Student: The target is a Cupin 2 conserved barrel domain-containing protein from Chloroflexota, possibly a single domain of it, and the binder is an antibody Fv.

Target sequence: MPKIEYSTRLAYPPTDTRRIDPVESSPDNYKVLLENEHVRMLEMIVPAGGSDNKHSHPDETVYFITGGKTSIVDENGDTMEAELPGGATKWHPAWTHQVTNTGDTEIRAFIVDSKK

Starting design: VH: EVQLQQSGPELVQPGASVKISCKTSGYDITYHVMHWVKQSHGKSLEWIGGIHEYFDFTSYKQSFKDKATLTVDKSSSTAYMELNSLTSEDSAVYYCATGAESYWGQGTLVTVSA VL: DILLTQSPAILSVSPGERVSFSCRASQSVGNNLHWFQQRINGSPRLLIEYVSNLASGIPSRFSGSGSGTDFTLTINSVESEDIADYYCQQRKGSPTTFGSGTKLEIK

The predicted pose of the binder on its target:
């Protein structure tokens, strides 16, 4: 069976109704910790050598409980690498991406997705 | 409207360095990869490298690792490529491109005189 | 590096003819194969991404097909404005590479 080639095919930017919910697309990697009319807070867990599936966030704030090395494919199809330590805090505007943990340790983070 | 405006042509002597700029408007290069591409006269396109400011990520084709240095100044929305130790083989048009190469600069001609 | 071989190096056709450009990869690139047009003194222009998806503003006379290692760009009725060099590009492997190019001439 042909496998899904997330790294070779990305949907065009989702400015429409086709947002990809991380909890639905990657239920093993994302769970909701808190949700109200202002924010959705997630816990992200990516095991060593593991990957999530392509998913979307609104404007997001991320706190890395543990950090690590990642390979990321964005909605344009560009691949990039990032290495962030535990305690790192990042903000990113809305985007769609897929993350692979290329390191030897689990990556765990809190994510706050803005509903505004 | 997205625009990538490159610095003007350079005529330089062997052994010198040049720094080519690529100013962006209508597109936030902080969160996207900026690619750089070489095209020697009458030849194909050759990828040099890419830079992603947000992730502090830079990748180079192996043959350009000691030739090119990529940087971004997000306060001015400008990407830079510096080429060092120039030789006649470096004479080419150099392009910046982003959005998975859907947006291109106009090119910067670098001519290395004998 | 993944080598992209384009053939032929030069295509010379009359206006209105159908023309096809071949791109062959040294190893599978899946569907991560893209086509660019470059007119004389111009910057490269994205024509097709992911084998068959026309970029914004590209006329419908352009189409793409193929998979894996063999890909084709087709212009179903060539117009004089199509005089250009055409390049395929793969973004599956690192580094990203471009094909050798095919020059289109109009008789």
């Amino acid at each position: 069976m042909p496998k899904i080639e997330y790294s070779t095919r990305l949907a065009y930017p989702p400015t429409d109704t086709r947002r990809i919910d991380p909890v639905e697309s990657s239920p093993d990697n994302y769970k909701v910790l808190l949700e109200n009319e202002h924010v959705r807070m997630l816990e992200m867990i990516v095991p060593a050598g593991g990957s999530d599936n392509k998913h979307s966030h609104p404007d997001e704030t991320v706190y890395f409980i543990t950090g690590g090395k990642t390979s990321i494919v964005d909605e344009n199809g560009d691949t990039m690498e990032a290495e962030l330590p535990g305690g790192a805090t990042k903000w990113h505007p809305a985007w769609t991406h897929q993350v692979t943990n290329t390191g030897d340790t689990e990556i765990r983070a809190f994510i706050v997705d803005s509903k505004k | 409207e997205v625009q990538l405006q490159q610095s003007g042509p350079e005529l330089v002597q062997p052994g010198a360095s040049v720094k080519i700029s690529c100013k962006t408007s209508g597109y936030d290069i902080t969160y996207h990869v900026m690619h750089w591409v070489k095209q020697s006269h009458g030849k194909s396109l050759e990828w040099i490298g890419g830079i992603h400011e947000y992730f502090d990520f830079t990748s180079y084709k192996q043959s350009f690792k000691d030739k090119a240095t990529l940087t971004v100044d997000k306060s001015s929305s400008t990407a830079y490529m510096e080429l060092n130790s120039l030789t006649s083989e470096d004479s080419a048009v150099y392009y910046c491109a982003t959005g998975a190469e859907s947006y291109w600069g106009q090119g910067t001609l670098v001519t290395v005189s004998a | 590096d993944i080598l992209l071989t384009q053939s032929p190096a030069i295509l010379s056709v009359s206006p209105g003819e159908r023309v096809s450009f071949s791109c062959r990869a040294s190893q599978s690139v899946g569907n991560n194969l893209h086509w660019f047009q470059q007119r004389i003194n111009g910057s490269p222009r994205l024509l097709i991404e992911y084998v068959s998806n026309l970029a914004s503003g590209i006329p419908s006379r352009f189409s793409g097909s193929g998979s894996g290692t063999d890909f084709t760009l087709t212009i179903n009725s060539v117009e004089s404005e199509d005089i250009a060099d055409y390049y395929c590009q793969q973004r599956k492997g690192s580094p990203t590479t471009f094909g050798s190019g095919t020059k289109l001439e109009i008789k």

Where is the site?

Tutor: It covers strands and loops around target Ile72 to Ala82 and Lys90 to Trp95. Binder residues are labelled heavy or light and numbered sequentially along each chain. All structures and binding effects here are model predictions, so experiments might show something different. Each design builds on the best so far, the incumbent.

Student: Heavy Tyr31 in CDR-H1 rests against target Trp91, His92 and Pro93. After heavy Tyr31Gln, does the antibody bind more or less avidly?

Tutor: Far less avidly, the prediction suggests, and no reliable placement emerges. Glutamine probably cannot replace the broad aromatic face that tyrosine offers those rings.

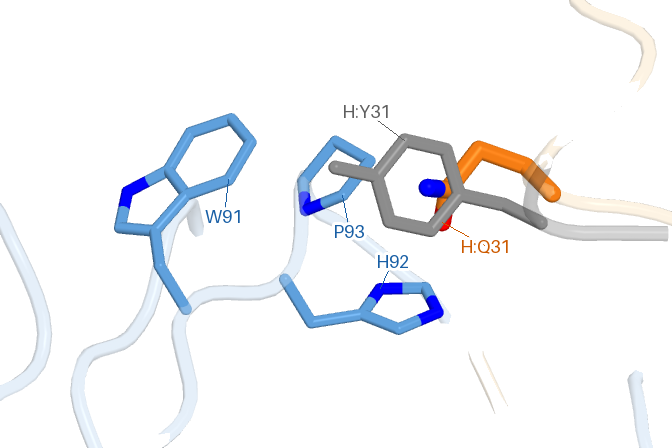
Heavy Tyr31Gln is overlaid on the earlier pose, with the old side chain gray, the new one orange, and target Trp91, His92 and Pro93 blue. Here and below, any dashes link polar atoms that lie close in one sampled model; the text goes by what most predictions agree on, which may be fewer bonds.

Student: Heavy Tyr31Asn alters the same contact, alongside light Tyr50Phe in CDR-L2, where tyrosine grazes target Arg9, Asn76 and Gly77. Characterise their effect on binding.

Tutor: Unfavourable: predicted binding suffers greatly, and the pose is uncertain. Losing the heavy Tyr31 ring could be enough to explain this, so the light mutation cannot be judged separately.

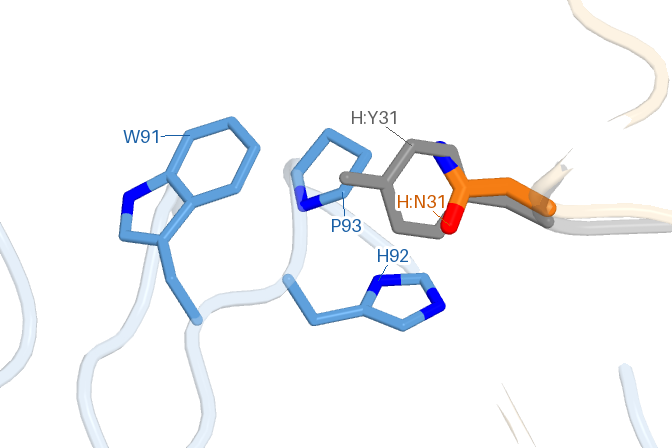
Heavy Tyr31Asn is overlaid on the earlier pose beside target Trp91, His92 and Pro93.

Student: Heavy Phe55 in CDR-H2 nestles among target Ile72, Met80, Ala82 and Trp95, while light Arg91 in CDR-L3 brushes target Asn76. Would heavy Phe55Tyr with light Arg91Glu bind weaker than the incumbent, or stronger?

Tutor: Much weaker, the model predicts, with no dependable pose. A hydroxyl may be costly to bury in that hydrophobic patch, though the charge reversal could also contribute.

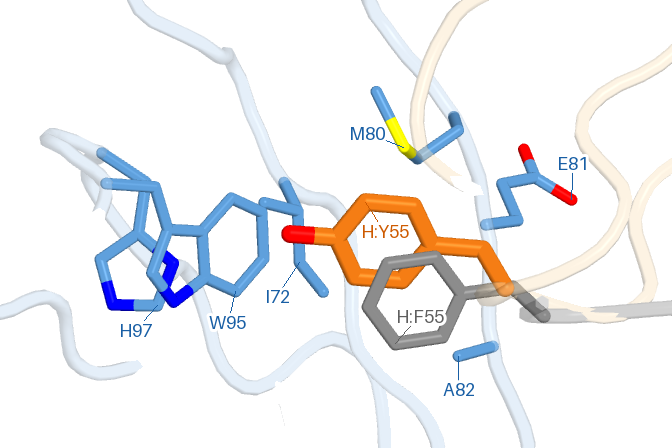
Heavy Phe55Tyr is overlaid on the earlier pose among target Ile72, Met80, Glu81, Ala82, Trp95 and His97.

Student: Heavy His52 in CDR-H2 leans on target Met80, and light Gly30 in CDR-L1 has no persistent target contact. After heavy His52Val and light Gly30Ala, is binding more or less avid?

Tutor: Far less avid, as modelled, and the complex is poorly defined. Valine may be too short to cover the methionine as the flat histidine does, but neither mutation is tested alone.

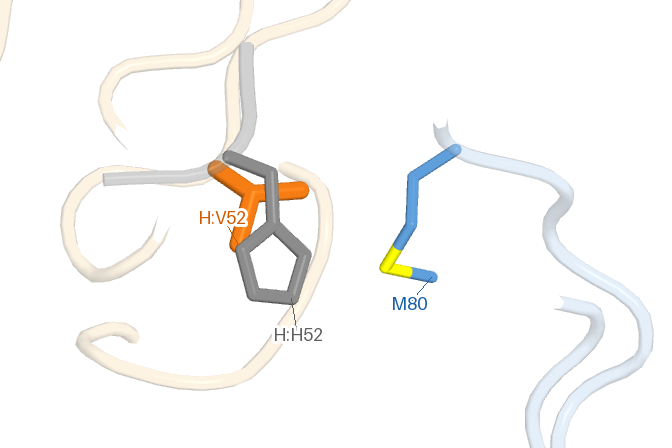
Heavy His52Val is overlaid on the earlier pose next to target Met80.

Student: Heavy Phe55Met replaces the ring in the hydrophobic patch, and heavy Gly99Tyr enlarges a CDR-H3 residue that skims target Asn76. How would you characterise their effect?

Tutor: Unfavourable: computed binding falls sharply, leaving no trustworthy contacts to inspect. Flexible methionine might fill the patch less well, the new tyrosine might fit poorly, or both.

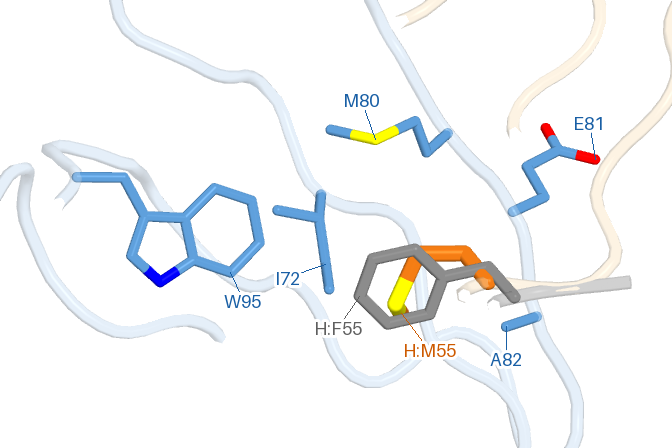
Heavy Phe55Met appears with target Ile72, Met80, Glu81, Ala82 and Trp95.

Student: Light Tyr50 only grazes target Arg9, Asn76 and Gly77. Would light Tyr50Glu bind weaker than the incumbent, or stronger?

Tutor: Stronger, by prediction, and this design becomes the incumbent. The pose shifts, and the glutamate makes no lasting target contact. Removing a bulky ring might let the antibody settle differently, but the contacts do not explain the gain.

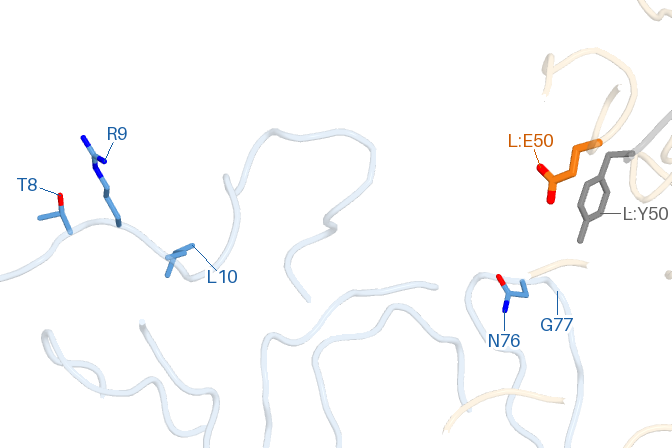
Light Tyr50Glu appears with target Thr8, Arg9, Leu10, Asn76 and Gly77.

Student: With light Glu50 carried forward, heavy Tyr31 still meets target Trp91, His92 and Pro93. After heavy Tyr31Glu, does the antibody bind more or less avidly?

Tutor: Far less avidly, it seems from the model, which cannot place it securely. A carboxylate favours water and is probably a poor substitute for a ring against this surface.

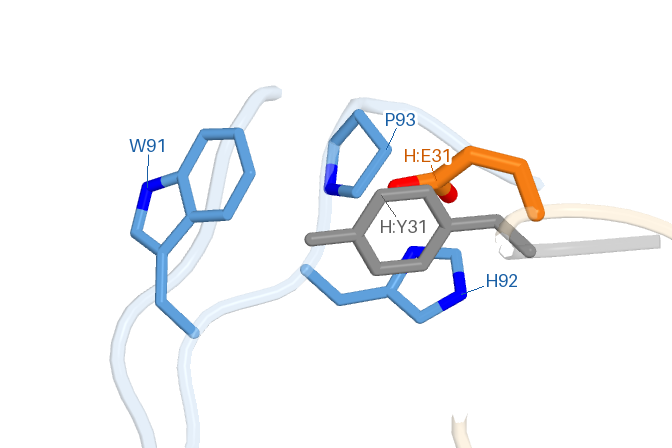
Heavy Tyr31Glu is overlaid on the earlier pose beside target Trp91, His92 and Pro93.

Student: Heavy Tyr54 in CDR-H2 lies against target Lys90 and His92 and hydrogen-bonds to the backbone of target Trp91. Characterise heavy Tyr54Gly together with heavy Tyr31Val, which removes the neighbouring ring.

Tutor: Unfavourable: expected binding suffers badly, and no convincing pose remains. Losing both tyrosines probably strips much of the packing from this strand, and glycine may also loosen the loop. Their separate costs are unknown.

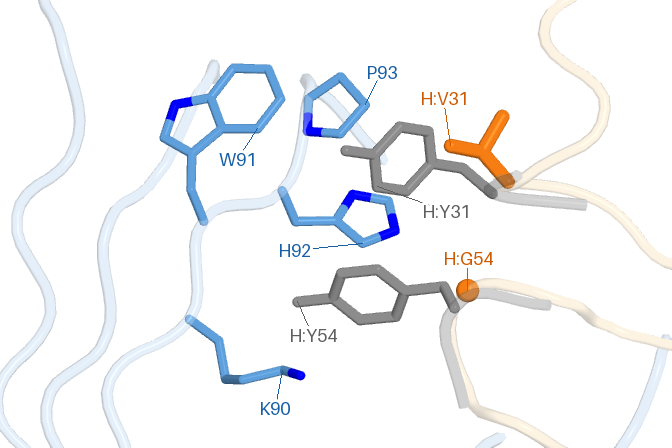
Heavy Tyr31Val and Tyr54Gly are overlaid on the earlier pose with target Lys90, Trp91, His92 and Pro93.

Student: Light Val51 in CDR-L2 has no regular contact with the target. Would light Val51Ala bind weaker or stronger?

Tutor: Probably neither; the predictions are roughly equal, so the incumbent stays. Alanine makes no regular contact either. The pose moves and heavy Val33 picks up packing against target Met80, without evident net benefit.

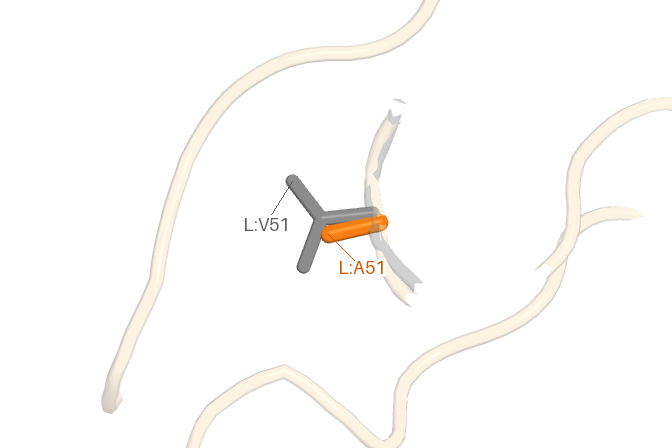
Light Val51Ala is shown with the old binder overlaid on the new pose and no target residue near enough to draw.

Student: In CDR-H1, heavy Tyr27 just reaches target Asn76, while heavy Tyr31 covers target Trp91 to Pro93. After heavy Tyr27Phe and Tyr31Asp, is binding more or less avid?

Tutor: Far less avid, according to the model, with the placement unresolved. Short, charged aspartate likely shares the problem of the other heavy Tyr31 replacements, obscuring any effect of heavy Tyr27Phe.

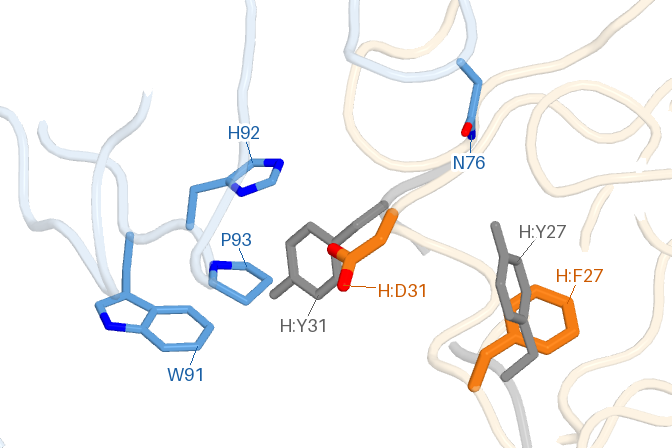
Heavy Tyr31Asp and Tyr27Phe are overlaid on the earlier pose with target Asn76, Trp91, His92 and Pro93.

Student: Heavy His32Val changes a CDR-H1 residue that brushes target Asn76, and heavy Phe55Tyr again brings a hydroxyl to the hydrophobic patch. Characterise the effect.

Tutor: Unfavourable: predicted binding drops steeply, and the pose is doubtful. Both designs containing heavy Phe55Tyr fare badly, which casts suspicion on the hydroxyl, although each carries another mutation.

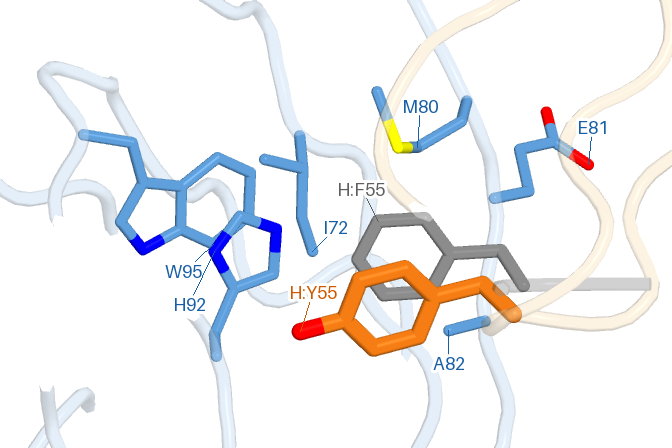
Heavy Phe55Tyr appears with target Ile72, Met80, Glu81, Ala82, His92 and Trp95.

Student: Heavy Ala100 in CDR-H3 sits against target Asn76. Would heavy Ala100Trp, with heavy Tyr31Leu at the contact with target Trp91 to Pro93, bind weaker or stronger?

Tutor: Much weaker, the prediction says, and it offers no credible arrangement. Leucine is hydrophobic but lacks a flat face, and tryptophan may crowd the target loop. Either could be responsible.

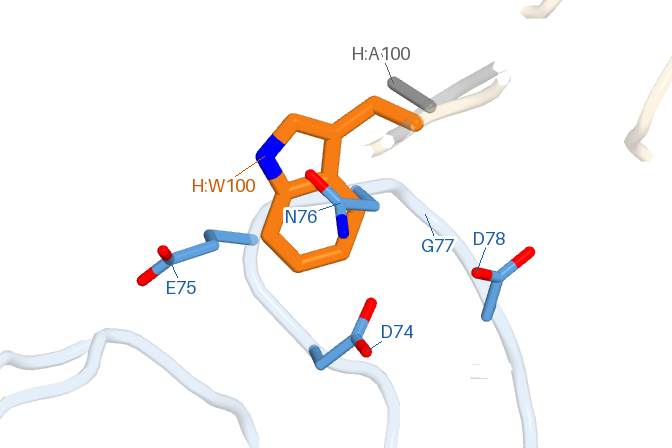
Heavy Ala100Trp is overlaid on the earlier pose with target Asp74, Glu75, Asn76, Gly77 and Asp78.

Student: Heavy Gly99 only skims target Asn76. After heavy Gly99Lys, does the antibody bind more or less avidly?

Tutor: Far more avidly, as predicted by the model, making this the new incumbent. Lysine packs against target Asn76 and the pose shifts. Heavy Ala100 gains a backbone hydrogen bond to target Asp78, and heavy Tyr54 recovers one to target Lys90 that the starting design has. A positive charge plausibly suits this acidic stretch, and may offset heavy Glu101 coming close again to the like-charged target Asp78.

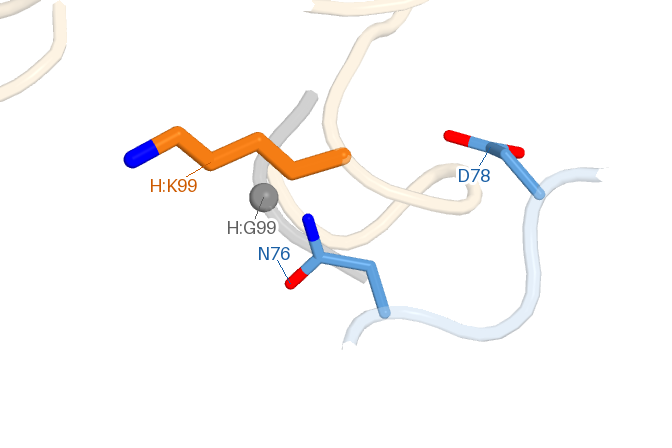
Heavy Gly99Lys appears with target Asn76 and Asp78.

Student: So heavy Lys99 joins light Glu50. Light Asn32 in CDR-L1 makes no consistent target contact. Characterise the effect of light Asn32Tyr.

Tutor: Unfavourable: modelled binding suffers, and the mutation is dropped. The pose changes, but tyrosine finds no consistent partner on the target either, so the contacts leave this loss unexplained.

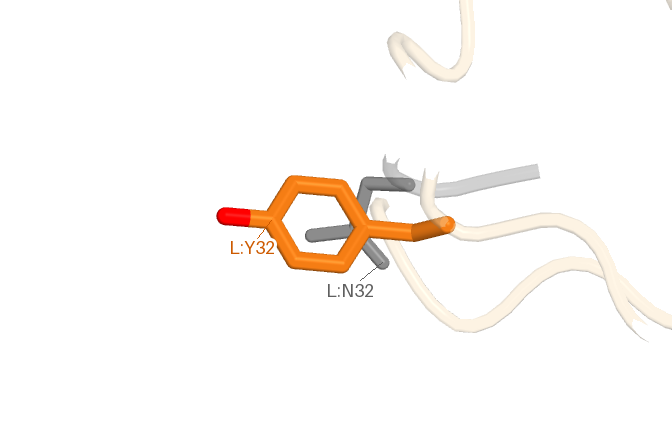
Light Asn32Tyr is shown with no target residue near enough to draw.

Student: Heavy Ala100 now rests on target Asn76 and has that backbone hydrogen bond to target Asp78. Would heavy Ala100Ile bind weaker than the incumbent, or stronger?

Tutor: Much weaker, on the computed evidence. The antibody shifts, leaving isoleucine in only glancing contact with both residues. That hydrogen bond disappears, as does the backbone bond between heavy Tyr54 and target Lys90. Heavy Glu101 moves away from target Asp78, but any relief appears insufficient. The branched side chain probably prevents a close approach.

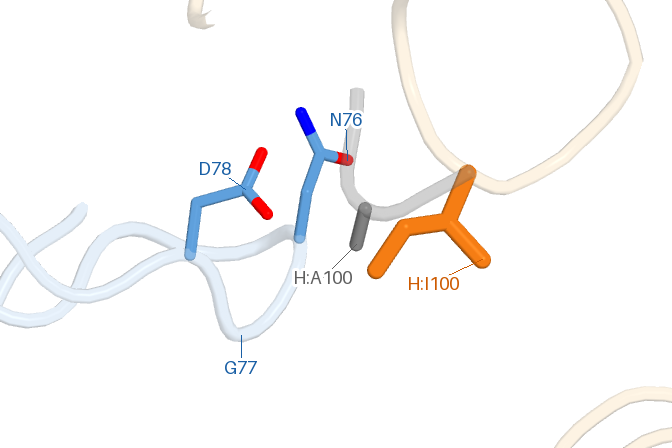
Heavy Ala100Ile appears with target Asn76, Gly77 and Asp78.

Student: Heavy His32 brushes target Asn76, and heavy Phe57 in CDR-H2 lies over target Met80 and Glu81. After heavy His32Tyr and Phe57Trp, is binding more or less avid?

Tutor: More avid, the model suggests, and both mutations enter the incumbent. In a shifted pose, tyrosine lightly touches target Asp74, Glu75 and Asn76, while tryptophan keeps the phenylalanine's partners. Larger rings may cover the surface better, but the credit belongs to the pair.

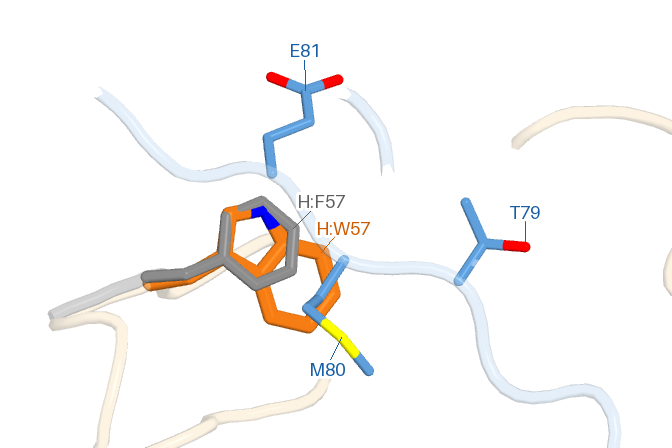
Heavy Phe57Trp appears with target Thr79, Met80 and Glu81.

Student: Heavy Val33 in CDR-H1 contacts target Asp78 and Met80, and heavy Phe55 still sits among target Ile72, Met80, Ala82 and Trp95. Characterise heavy Val33Ile with Phe55Leu.

Tutor: Unfavourable: predicted binding suffers greatly. Isoleucine keeps valine's partners. Leucine meets target Met80, His92 and Trp95 and makes a backbone hydrogen bond to target Lys90, but no longer packs against target Ile72 or Ala82.

Elsewhere, heavy His52 gains a hydrogen bond to target His92, and heavy Trp57 gains one to the backbone of target Glu81. Heavy Tyr54 trades its hold on target Lys90 for packing against target Pro93, and heavy Tyr31 loses target His92. The new hydrogen bonds apparently cannot repay the disturbed packing, though neither mutation is isolated.

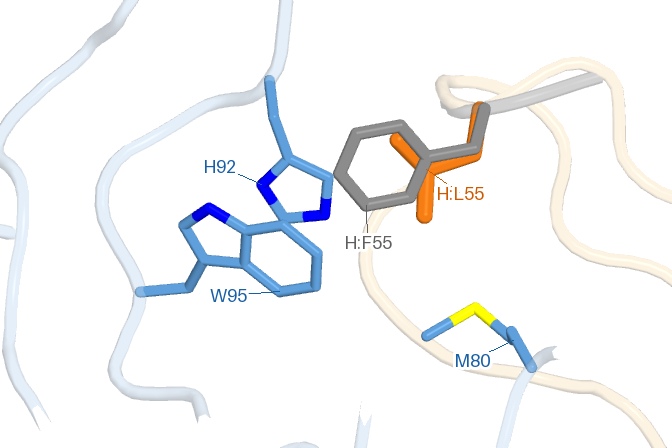
Heavy Phe55Leu is shown with the old binder overlaid on the new pose, beside target Met80, His92 and Trp95.

Student: Which design is best overall?

Tutor: The one carrying light Tyr50Glu with heavy Gly99Lys, His32Tyr and Phe57Trp. It is predicted to bind far better than the starting design, and its interface is modelled with confidence.

Final design: VH: EVQLQQSGPELVQPGASVKISCKTSGYDITYYVMHWVKQSHGKSLEWIGGIHEYFDWTSYKQSFKDKATLTVDKSSSTAYMELNSLTSEDSAVYYCATKAESYWGQGTLVTVSA VL: DILLTQSPAILSVSPGERVSFSCRASQSVGNNLHWFQQRINGSPRLLIEEVSNLASGIPSRFSGSGSGTDFTLTINSVESEDIADYYCQQRKGSPTTFGSGTKLEIK

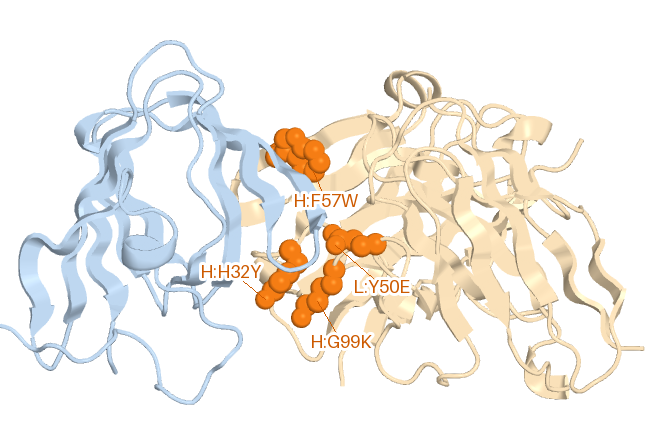
The whole final complex shows the target in pale blue and the binder in pale orange, with side chains that differ from the start as orange spheres.

Student: What does this target want from a binder?

Tutor: The predictions favour a heavy-chain interface rich in rings. Heavy Tyr31 and Tyr54 cover target Lys90 to Pro93, heavy Phe55 fills the patch of target Ile72, Met80, Ala82 and Trp95, and heavy Val33, His52 and Trp57 gather around target Met80. Heavy Trp57 and Tyr32 are supported only together.

Around target Asn76 and Asp78, the predictions favour a long, positive lysine at heavy 99 beside a small alanine at heavy 100, with heavy His35 hydrogen-bonding to the aspartate. The light chain seems to act indirectly, with glutamate preferred to tyrosine at light 50 and asparagine to tyrosine at light 32.

They argue most directly against removing the ring at heavy 31 or adding bulk at heavy 100. Replacing heavy His52, Tyr54 or Phe55 also looks risky, though that evidence comes entirely from paired mutations.